Student: Which surface of the target does this nanobody cover? The target is a DUF385 domain-containing protein from the Terrabacteria group.

Target sequence: MLTLEVRGRTSGKIITFPLVVTPIEDQRYLVSMLGNDAQWVKNVRAASGKAYIRCGKRTEVRLEDVPAQQRPPILKKYLQRAPGARPHIPVNKDAPLVEFEKVAADYPVFRIIPVS

Starting nanobody: QVQLQESGGGLVMTGGSLRLSCAVSGRTDSIITMAWFRQAPGKEREFVSGMGWKRDHSYSADSVKDRFTISRDKTKNTVYLQMNSLKPEDTAVYYCAAEGPGYEGRGFRPEEFAYWGQGTQVTVSS

Predicted structure:
Amino acid sequence: MLTLEVRGRTSGKIITFPLVVTPIEDQRYLVSMLGNDAQWVKNVRAASGKAYIRCGKRTEVRLEDVPAQQRPPILKKYLQRAPGARPHIPVNKDAPLVEFEKVAADYPVFRIIPVS
Amino acid sequence: QVQLQESGGGLVMTGGSLRLSCAVSGRTDSIITMAWFRQAPGKEREFVSGMGWKRDHSYSADSVKDRFTISRDKTKNTVYLQMNSLKPEDTAVYYCAAEGPGYEGRGFRPEEFAYWGQGTQVTVSS
Repeated sequence: MLTLEVRGRTSGKIITFPLVVTPIEDQRYLVSMLGNDAQWVKNVRAASGKAYIRCGKRTEVRLEDVPAQQRPPILKKYLQRAPGARPHIPVNKDAPLVEFEKVAADYPVFRIIPVS
Repeated sequence: QVQLQESGGGLVMTGGSLRLSCAVSGRTDSIITMAWFRQAPGKEREFVSGMGWKRDHSYSADSVKDRFTISRDKTKNTVYLQMNSLKPEDTAVYYCAAEGPGYEGRGFRPEEFAYWGQGTQVTVSS
């Protein structure tokens, strides 16, 4: 769990809210269970991925959009870590990756890249 | 600005069935997740079953997944909990709850739900 801080695309104000972190090996990801229409997703894309994350320390990051073909293993790990997403993503957490491929385009994933 | 009202609780024999209703009113477009929780005497409030507001996908706690089903009637803005094969351990106050924006991807902890009904008692006798 971390707090995302991103500039609001309309207001210009910093928007903050908590998100589940999905770690895979040395990389960390953010997933939207609400899909491409989530406000934080739109704000991140409008900011070209420029954001801050807070997990104790505040760190400047770039959020890199993960192509749909690469999302399935990340989405599967996410459903294991984020129980609250299970009623929103229509794939069982234990399903084969091919089932996640069918919905991957609907659920944005961002790789967290530290700046510096 | 979401109001929730439960109904349908009561006394039922072990092995019986009961359907709870939750009437949803107010700014329903802000709802992300609807859920049922329950609280037995002396215990903490625990998650029972939930569904996405915009999708007809659901998830239930392991202890009830084969016996309880959450559903809704979109035309009446009503959420249901169908409870079958009831056991004395299911005796509790049952609450309807709603999660709003800003809690994406978290768990099913009571503090993550902004709106609550007043609860309806279910008592399962031997």

Tutor: It covers the target's helical stretch from P83 to H88 and the loop after it, along with M33, L34, W40, M1 and Y107. Numbering runs sequentially along each chain, not by an antibody scheme. The structures and outcomes here are all computed predictions, and none comes from a binding measurement.

Student: With the starting design as the reference, what does R55K do? In CDR2, R55 hydrogen bonds to the target's Y107 and the backbone of its H88.

Tutor: Predicted binding stays about the same. Lysine keeps the bond to Y107 and loses the one to H88, which suggests that this backbone bond adds little. The reference keeps R55.

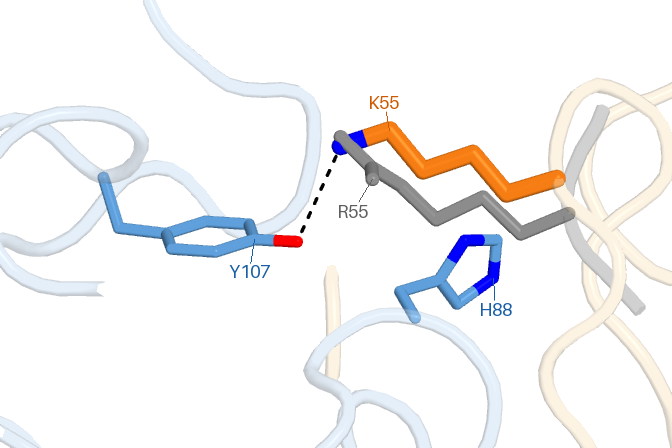
R55K beside target H88 and Y107, with the old side chain in gray, the new one in orange and the target's residues in blue. Each close-up shows one of several predicted models, with close polar atoms joined by dashes; a bond that most other predictions lack is treated as absent in the text.

Student: Also in CDR2, Y59 hydrogen bonds to target R86 and lies against R86 and P87. What happens with Y59Q?

Tutor: The edit is predicted to impair binding, so Y59 stays. The mutant has no reliable placement on the target, leaving no new contacts to interpret. Glutamine can still form hydrogen bonds, so the missing ingredient may be the flat ring, a shape that rests well against proline and arginine.

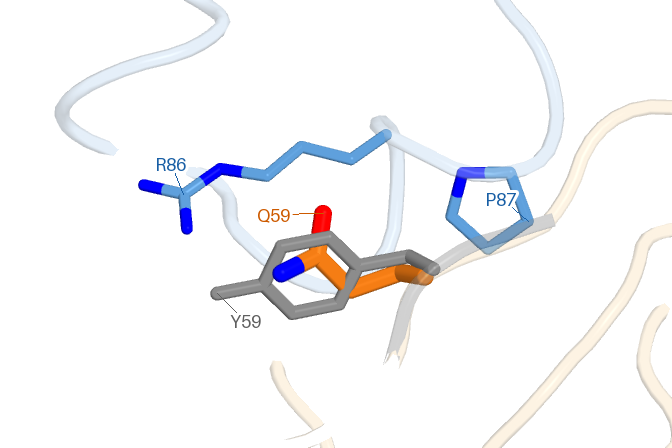
Y59Q with target residues R86 and P87.

Student: The binder's G52 only grazes target P87 and H88. What about G52A?

Tutor: The modelled interface improves. Alanine's methyl group rests against H88, probably filling a small space that glycine leaves empty. Alanine also restricts the backbone more, which might steady CDR2. This mutant becomes the reference.

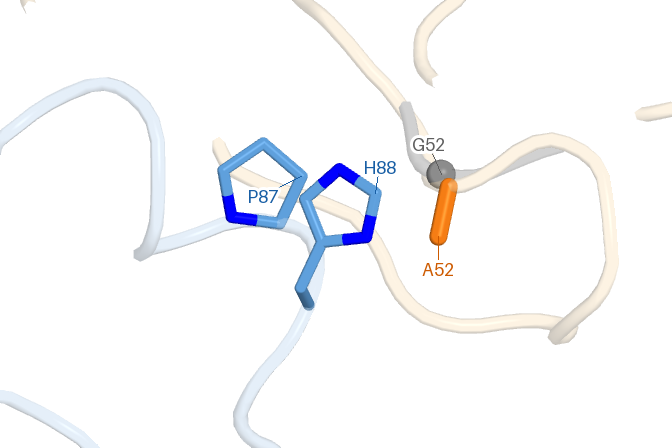
G52A with target residues P87 and H88.

Student: In CDR3, R106 lies against target M1, and its backbone hydrogen bonds to the backbone of target G84. How does R106F fare?

Tutor: The modelled interaction gets stronger. Phenylalanine keeps those contacts and also reaches the target's P18, L19 and V20. These residues are nonpolar, so a hydrophobic ring probably suits them better than a charged side chain does. The binder's Y103 loses its packing against P18, but the balance is favorable, and R106F joins G52A in the reference.

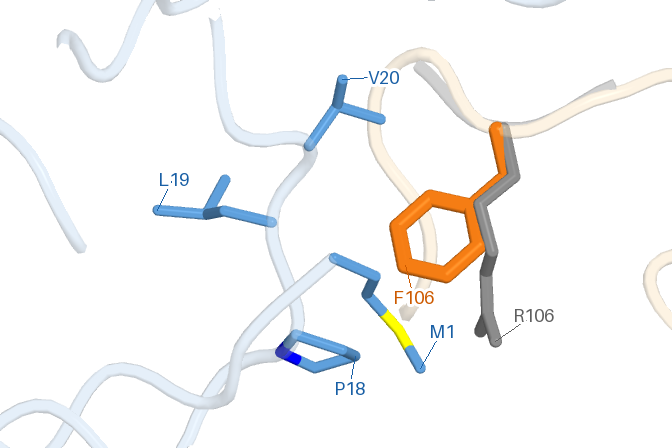
R106F with target residues M1, P18, L19 and V20.

Student: Nearby in CDR3, F108 sits against target P83, G84 and P87. Does F108L change anything?

Tutor: The modelled interface is about as good as before. Leucine still covers P83 and G84, though it gives up P87. A smaller hydrophobic side chain seems sufficient here, but brings no advantage, so F108 remains.

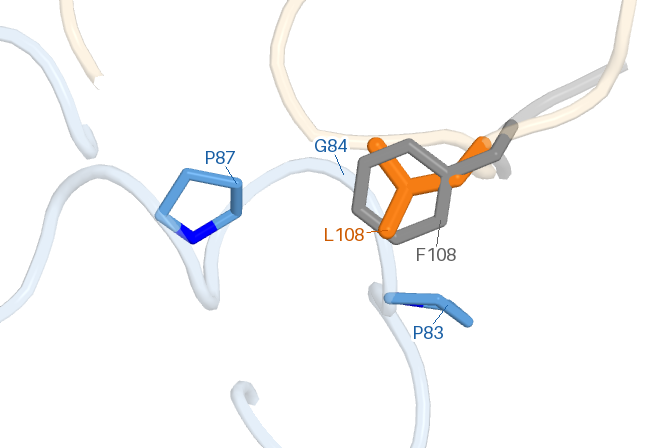
F108L with target residues P83, G84 and P87.

Student: The binder's G105 brushes target V20, M33, Y78 and the run from A82 to A85. What comes of G105S?

Tutor: The modelled interface deteriorates. Serine touches Y78 and hydrogen bonds to it, so the new contacts alone don't explain the loss. Perhaps a side chain crowds this closely surrounded spot, or the loop needs a backbone shape that glycine adopts most easily. The reference keeps G105.

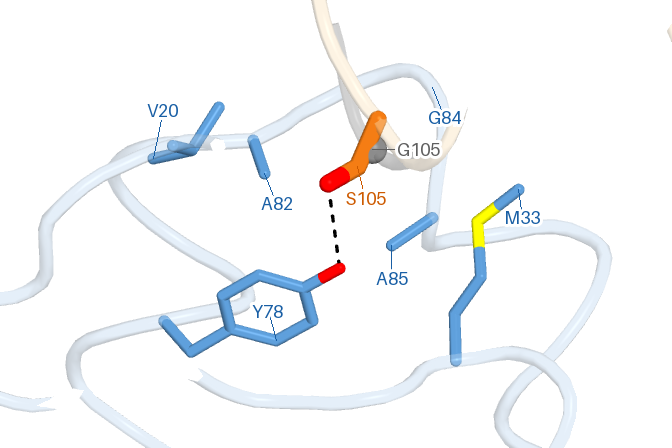
G105S among target residues V20, M33, Y78, A82, G84 and A85.

Student: And G105R, starting from the same glycine with the same light contacts?

Tutor: It is predicted to impair binding severely. For all its length, arginine makes only glancing contact with target V20, M33, A82, G84 and A85. It probably brings bulk and charge into a tight, mostly nonpolar space with no partner to compensate. The edit is dropped.

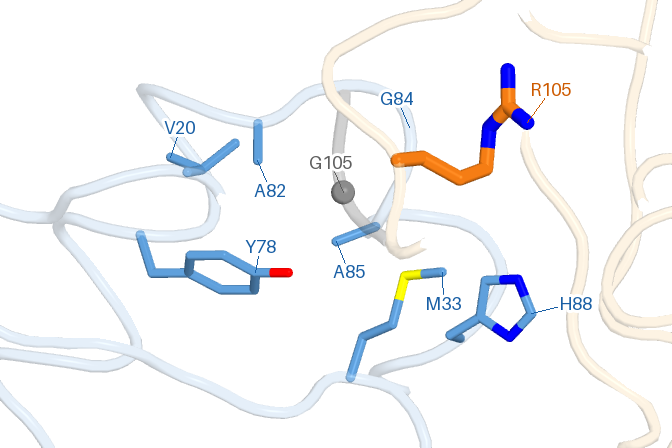
G105R among target residues V20, M33, Y78, A82, G84, A85 and H88.

Student: The reference's F106 lies across target M1, P18, L19 and V20. What does F106D do?

Tutor: The modelled interaction gets much weaker. Aspartate retains the M1 contact and the backbone bond to target G84, but loses P18, L19 and V20. A short, charged side chain covers little of this patch and is costly to remove from water, which likely accounts for the drop. F106 stays.

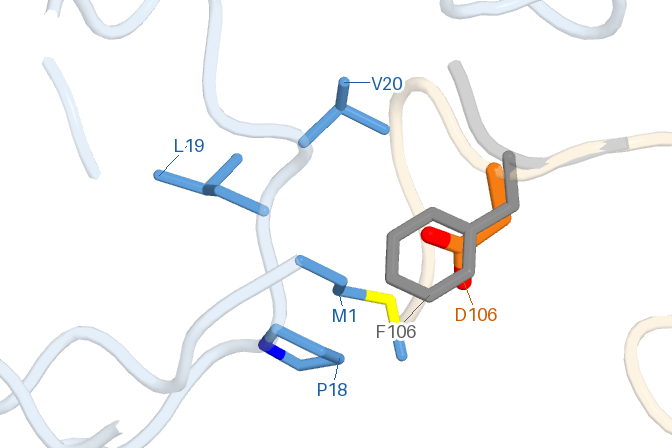
F106D with target residues M1, P18, L19 and V20.

Student: Back in CDR2, G50 makes only faint contact with target P87. How does G50F turn out?

Tutor: The modelled interface deteriorates sharply, and the mutant settles into no trustworthy binding position. There are no contacts to confirm a cause, but a large ring may not fit where the nanobody approaches P87. The reference keeps G50.

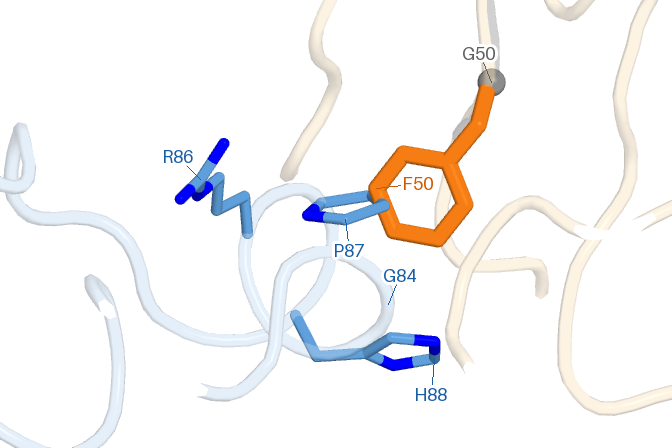
G50F laid onto the reference's pose, with target residues G84, R86, P87 and H88.

Student: What about G105T? It replaces the binder glycine that skims target V20, M33, Y78 and A82 through A85.

Tutor: Here the modelled interaction becomes far weaker. Threonine only grazes M33 and G84, and the binder's neighboring F106 loses its packing against target P18 and L19 as well as its backbone bond to G84. Threonine branches close to the backbone, so it plausibly pushes the loop out of position. The edit is not kept.

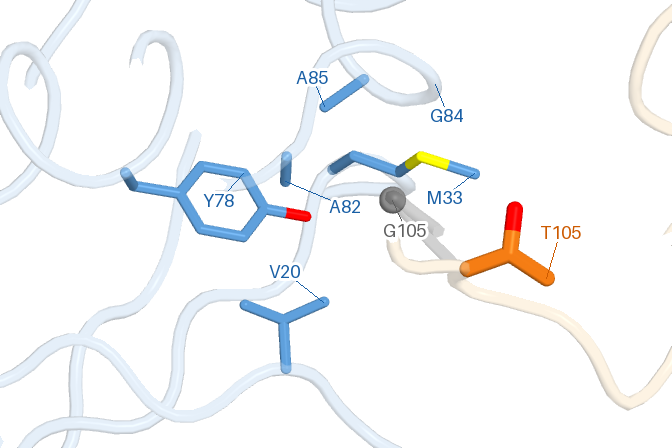
G105T among target residues V20, M33, Y78, A82, G84 and A85.

Student: F106I swaps out the ring that covers target M1, P18, L19 and V20, at a position whose backbone bonds to target G84. What is the result?

Tutor: Predicted binding is essentially unchanged. Isoleucine holds on to M1, P18 and V20, although the L19 contact and the backbone bond disappear. Taken with arginine and aspartate, this suggests that hydrophobic coverage matters more here than aromaticity. The reference continues with F106.

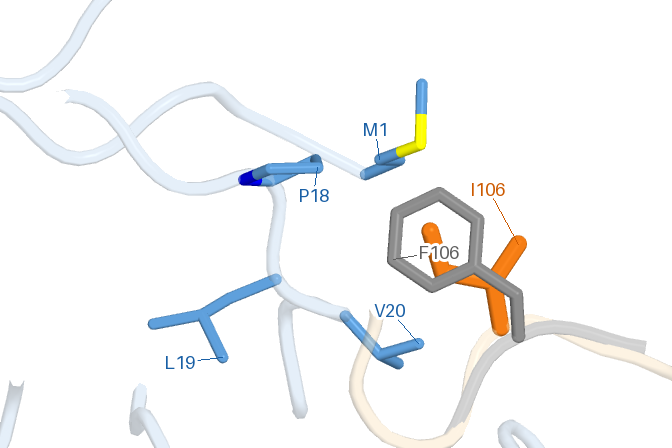
F106I with target residues M1, P18, L19 and V20.

Student: And Y59H? The binder's tyrosine rests on target R86 and P87 and hydrogen bonds to R86.

Tutor: The modelled interaction holds roughly steady. Histidine loses the hydrogen bond but still lies against both residues. Since histidine is tolerated and glutamine is not, a flat ring appears to be the more important feature. Y59 stays in the reference.

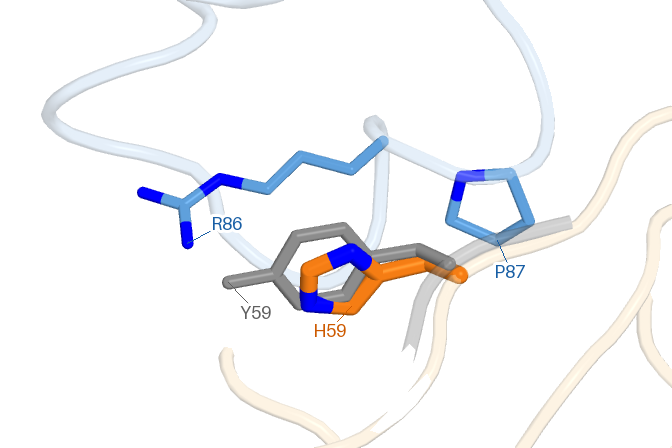
Y59H with target residues R86 and P87.

Student: How does G105N compare with the glycine and its slight contacts around target V20, M33 and Y78?

Tutor: It is predicted to impair binding greatly. Asparagine presses against V20 and Y78, and hydrogen bonds to Y78 and to the backbone of target V31 and M33. Meanwhile, the binder's H57 loses its bond to the backbone of target I89. The local gains don't explain the outcome, but making room for the side chain may shift the nanobody or strain its loop. Extra contacts at one position need not make a better interface, and G105 stays.

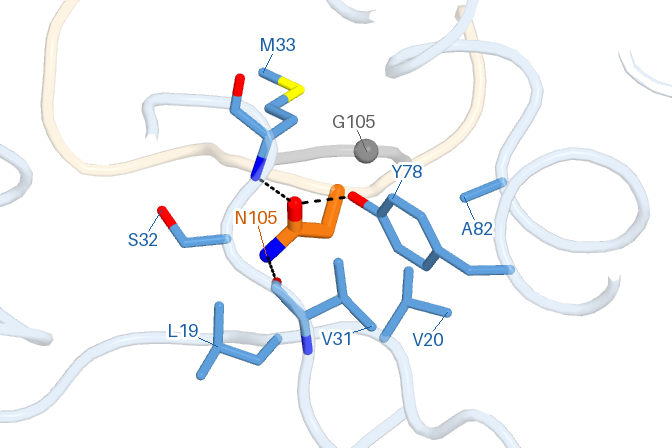
G105N among target residues L19, V20, V31, S32, M33, Y78 and A82.

Student: In CDR1, T33 hydrogen bonds to target H88. What happens with T33Y?

Tutor: The modelled interface deteriorates badly. No dependable arrangement of the complex emerges, so tyrosine's contacts are unknown. Both residues carry a hydroxyl, but tyrosine holds it much farther out on a bulky ring, which probably breaks the bond and crowds H88. The reference keeps T33.

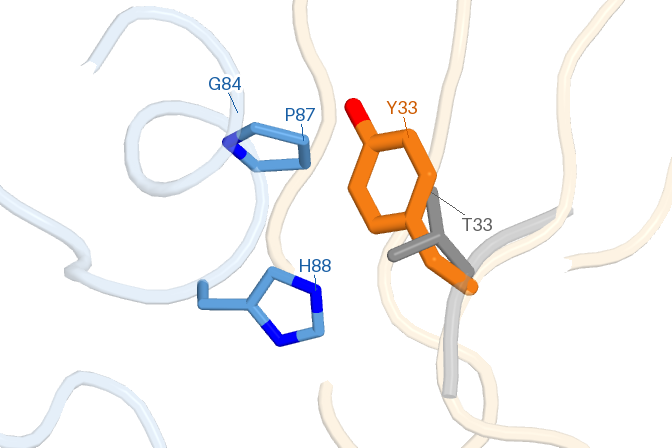
T33Y laid onto the reference's pose, with target residues G84, P87 and H88.

Student: In the reference's CDR3, Y103 has only marginal contact with target F17 and M33. What does Y103R do?

Tutor: This edit is predicted to improve binding. Arginine settles against target P18, restoring a contact that this position loses when R106F comes in. Its long, flexible chain may fit beside the binder's F106 more easily than a rigid ring does. No salt bridge appears, so the contacts give no reason to credit the charge. The mutant becomes the reference.

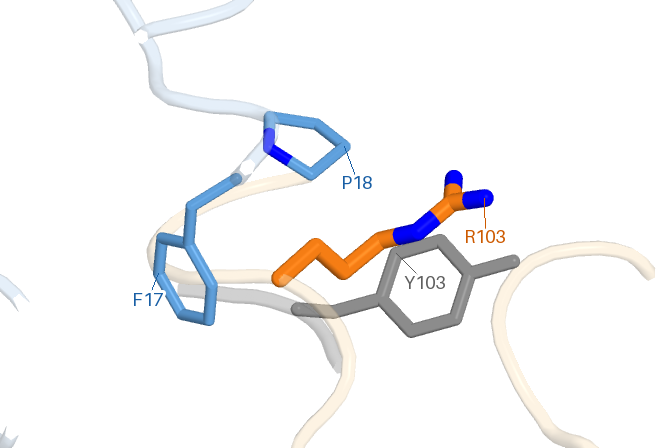
Y103R with target residues F17 and P18.

Student: Which design comes out best overall?

Tutor: The one carrying G52A+Y103R+R106F. Its modelled interaction is much stronger than the starting design's, although the predicted interface is only moderately confident.

Final nanobody: QVQLQESGGGLVMTGGSLRLSCAVSGRTDSIITMAWFRQAPGKEREFVSGMAWKRDHSYSADSVKDRFTISRDKTKNTVYLQMNSLKPEDTAVYYCAAEGPGREGFGFRPEEFAYWGQGTQVTVSS

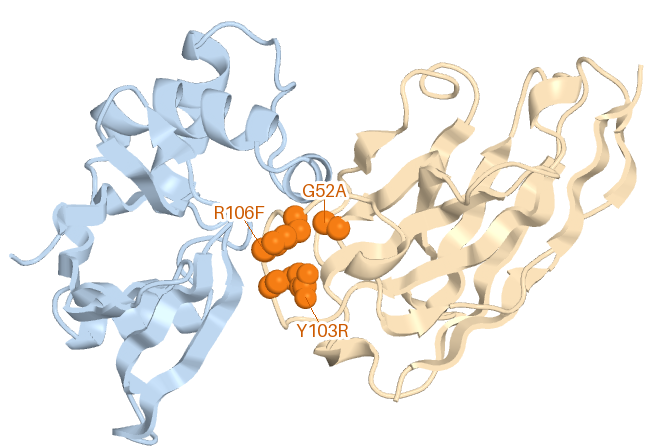
The whole final complex, with the target in pale blue, the binder in pale orange and the side chains changed by G52A+Y103R+R106F as orange spheres.

Student: So what does this target want from a binder?

Tutor: The predictions favor a close fit around the target's P83 to P90 stretch. There, the binder's T33 hydrogen bonds to target H88, and its small A52 nestles against the same residue. Binder H57 bonds to the backbone of target R86 and I89 while resting on P87 and P90. A flat ring, tyrosine or histidine, suits binder position 59, and a hydrophobic phenylalanine or leucine suits 108.

On the target's M1 and P18 to V20 patch, they favor phenylalanine or isoleucine at binder position 106, and arginine over tyrosine at 103 when F106 is present. Binder E104 hydrogen bonds to target S32, W40 and the M33 backbone, and binder I32 lies against target L34. No mutant tests I32, H57 or E104, so their importance is inferred from contacts alone.

The predictions argue against a charged residue at binder position 106, glutamine in place of the ring at 59, and bulky aromatics at 33 or 50. They also favor leaving 105 as glycine, whose backbone bonds to target G84 in the final design: every side chain tried there, even serine's, weakens the modelled interaction.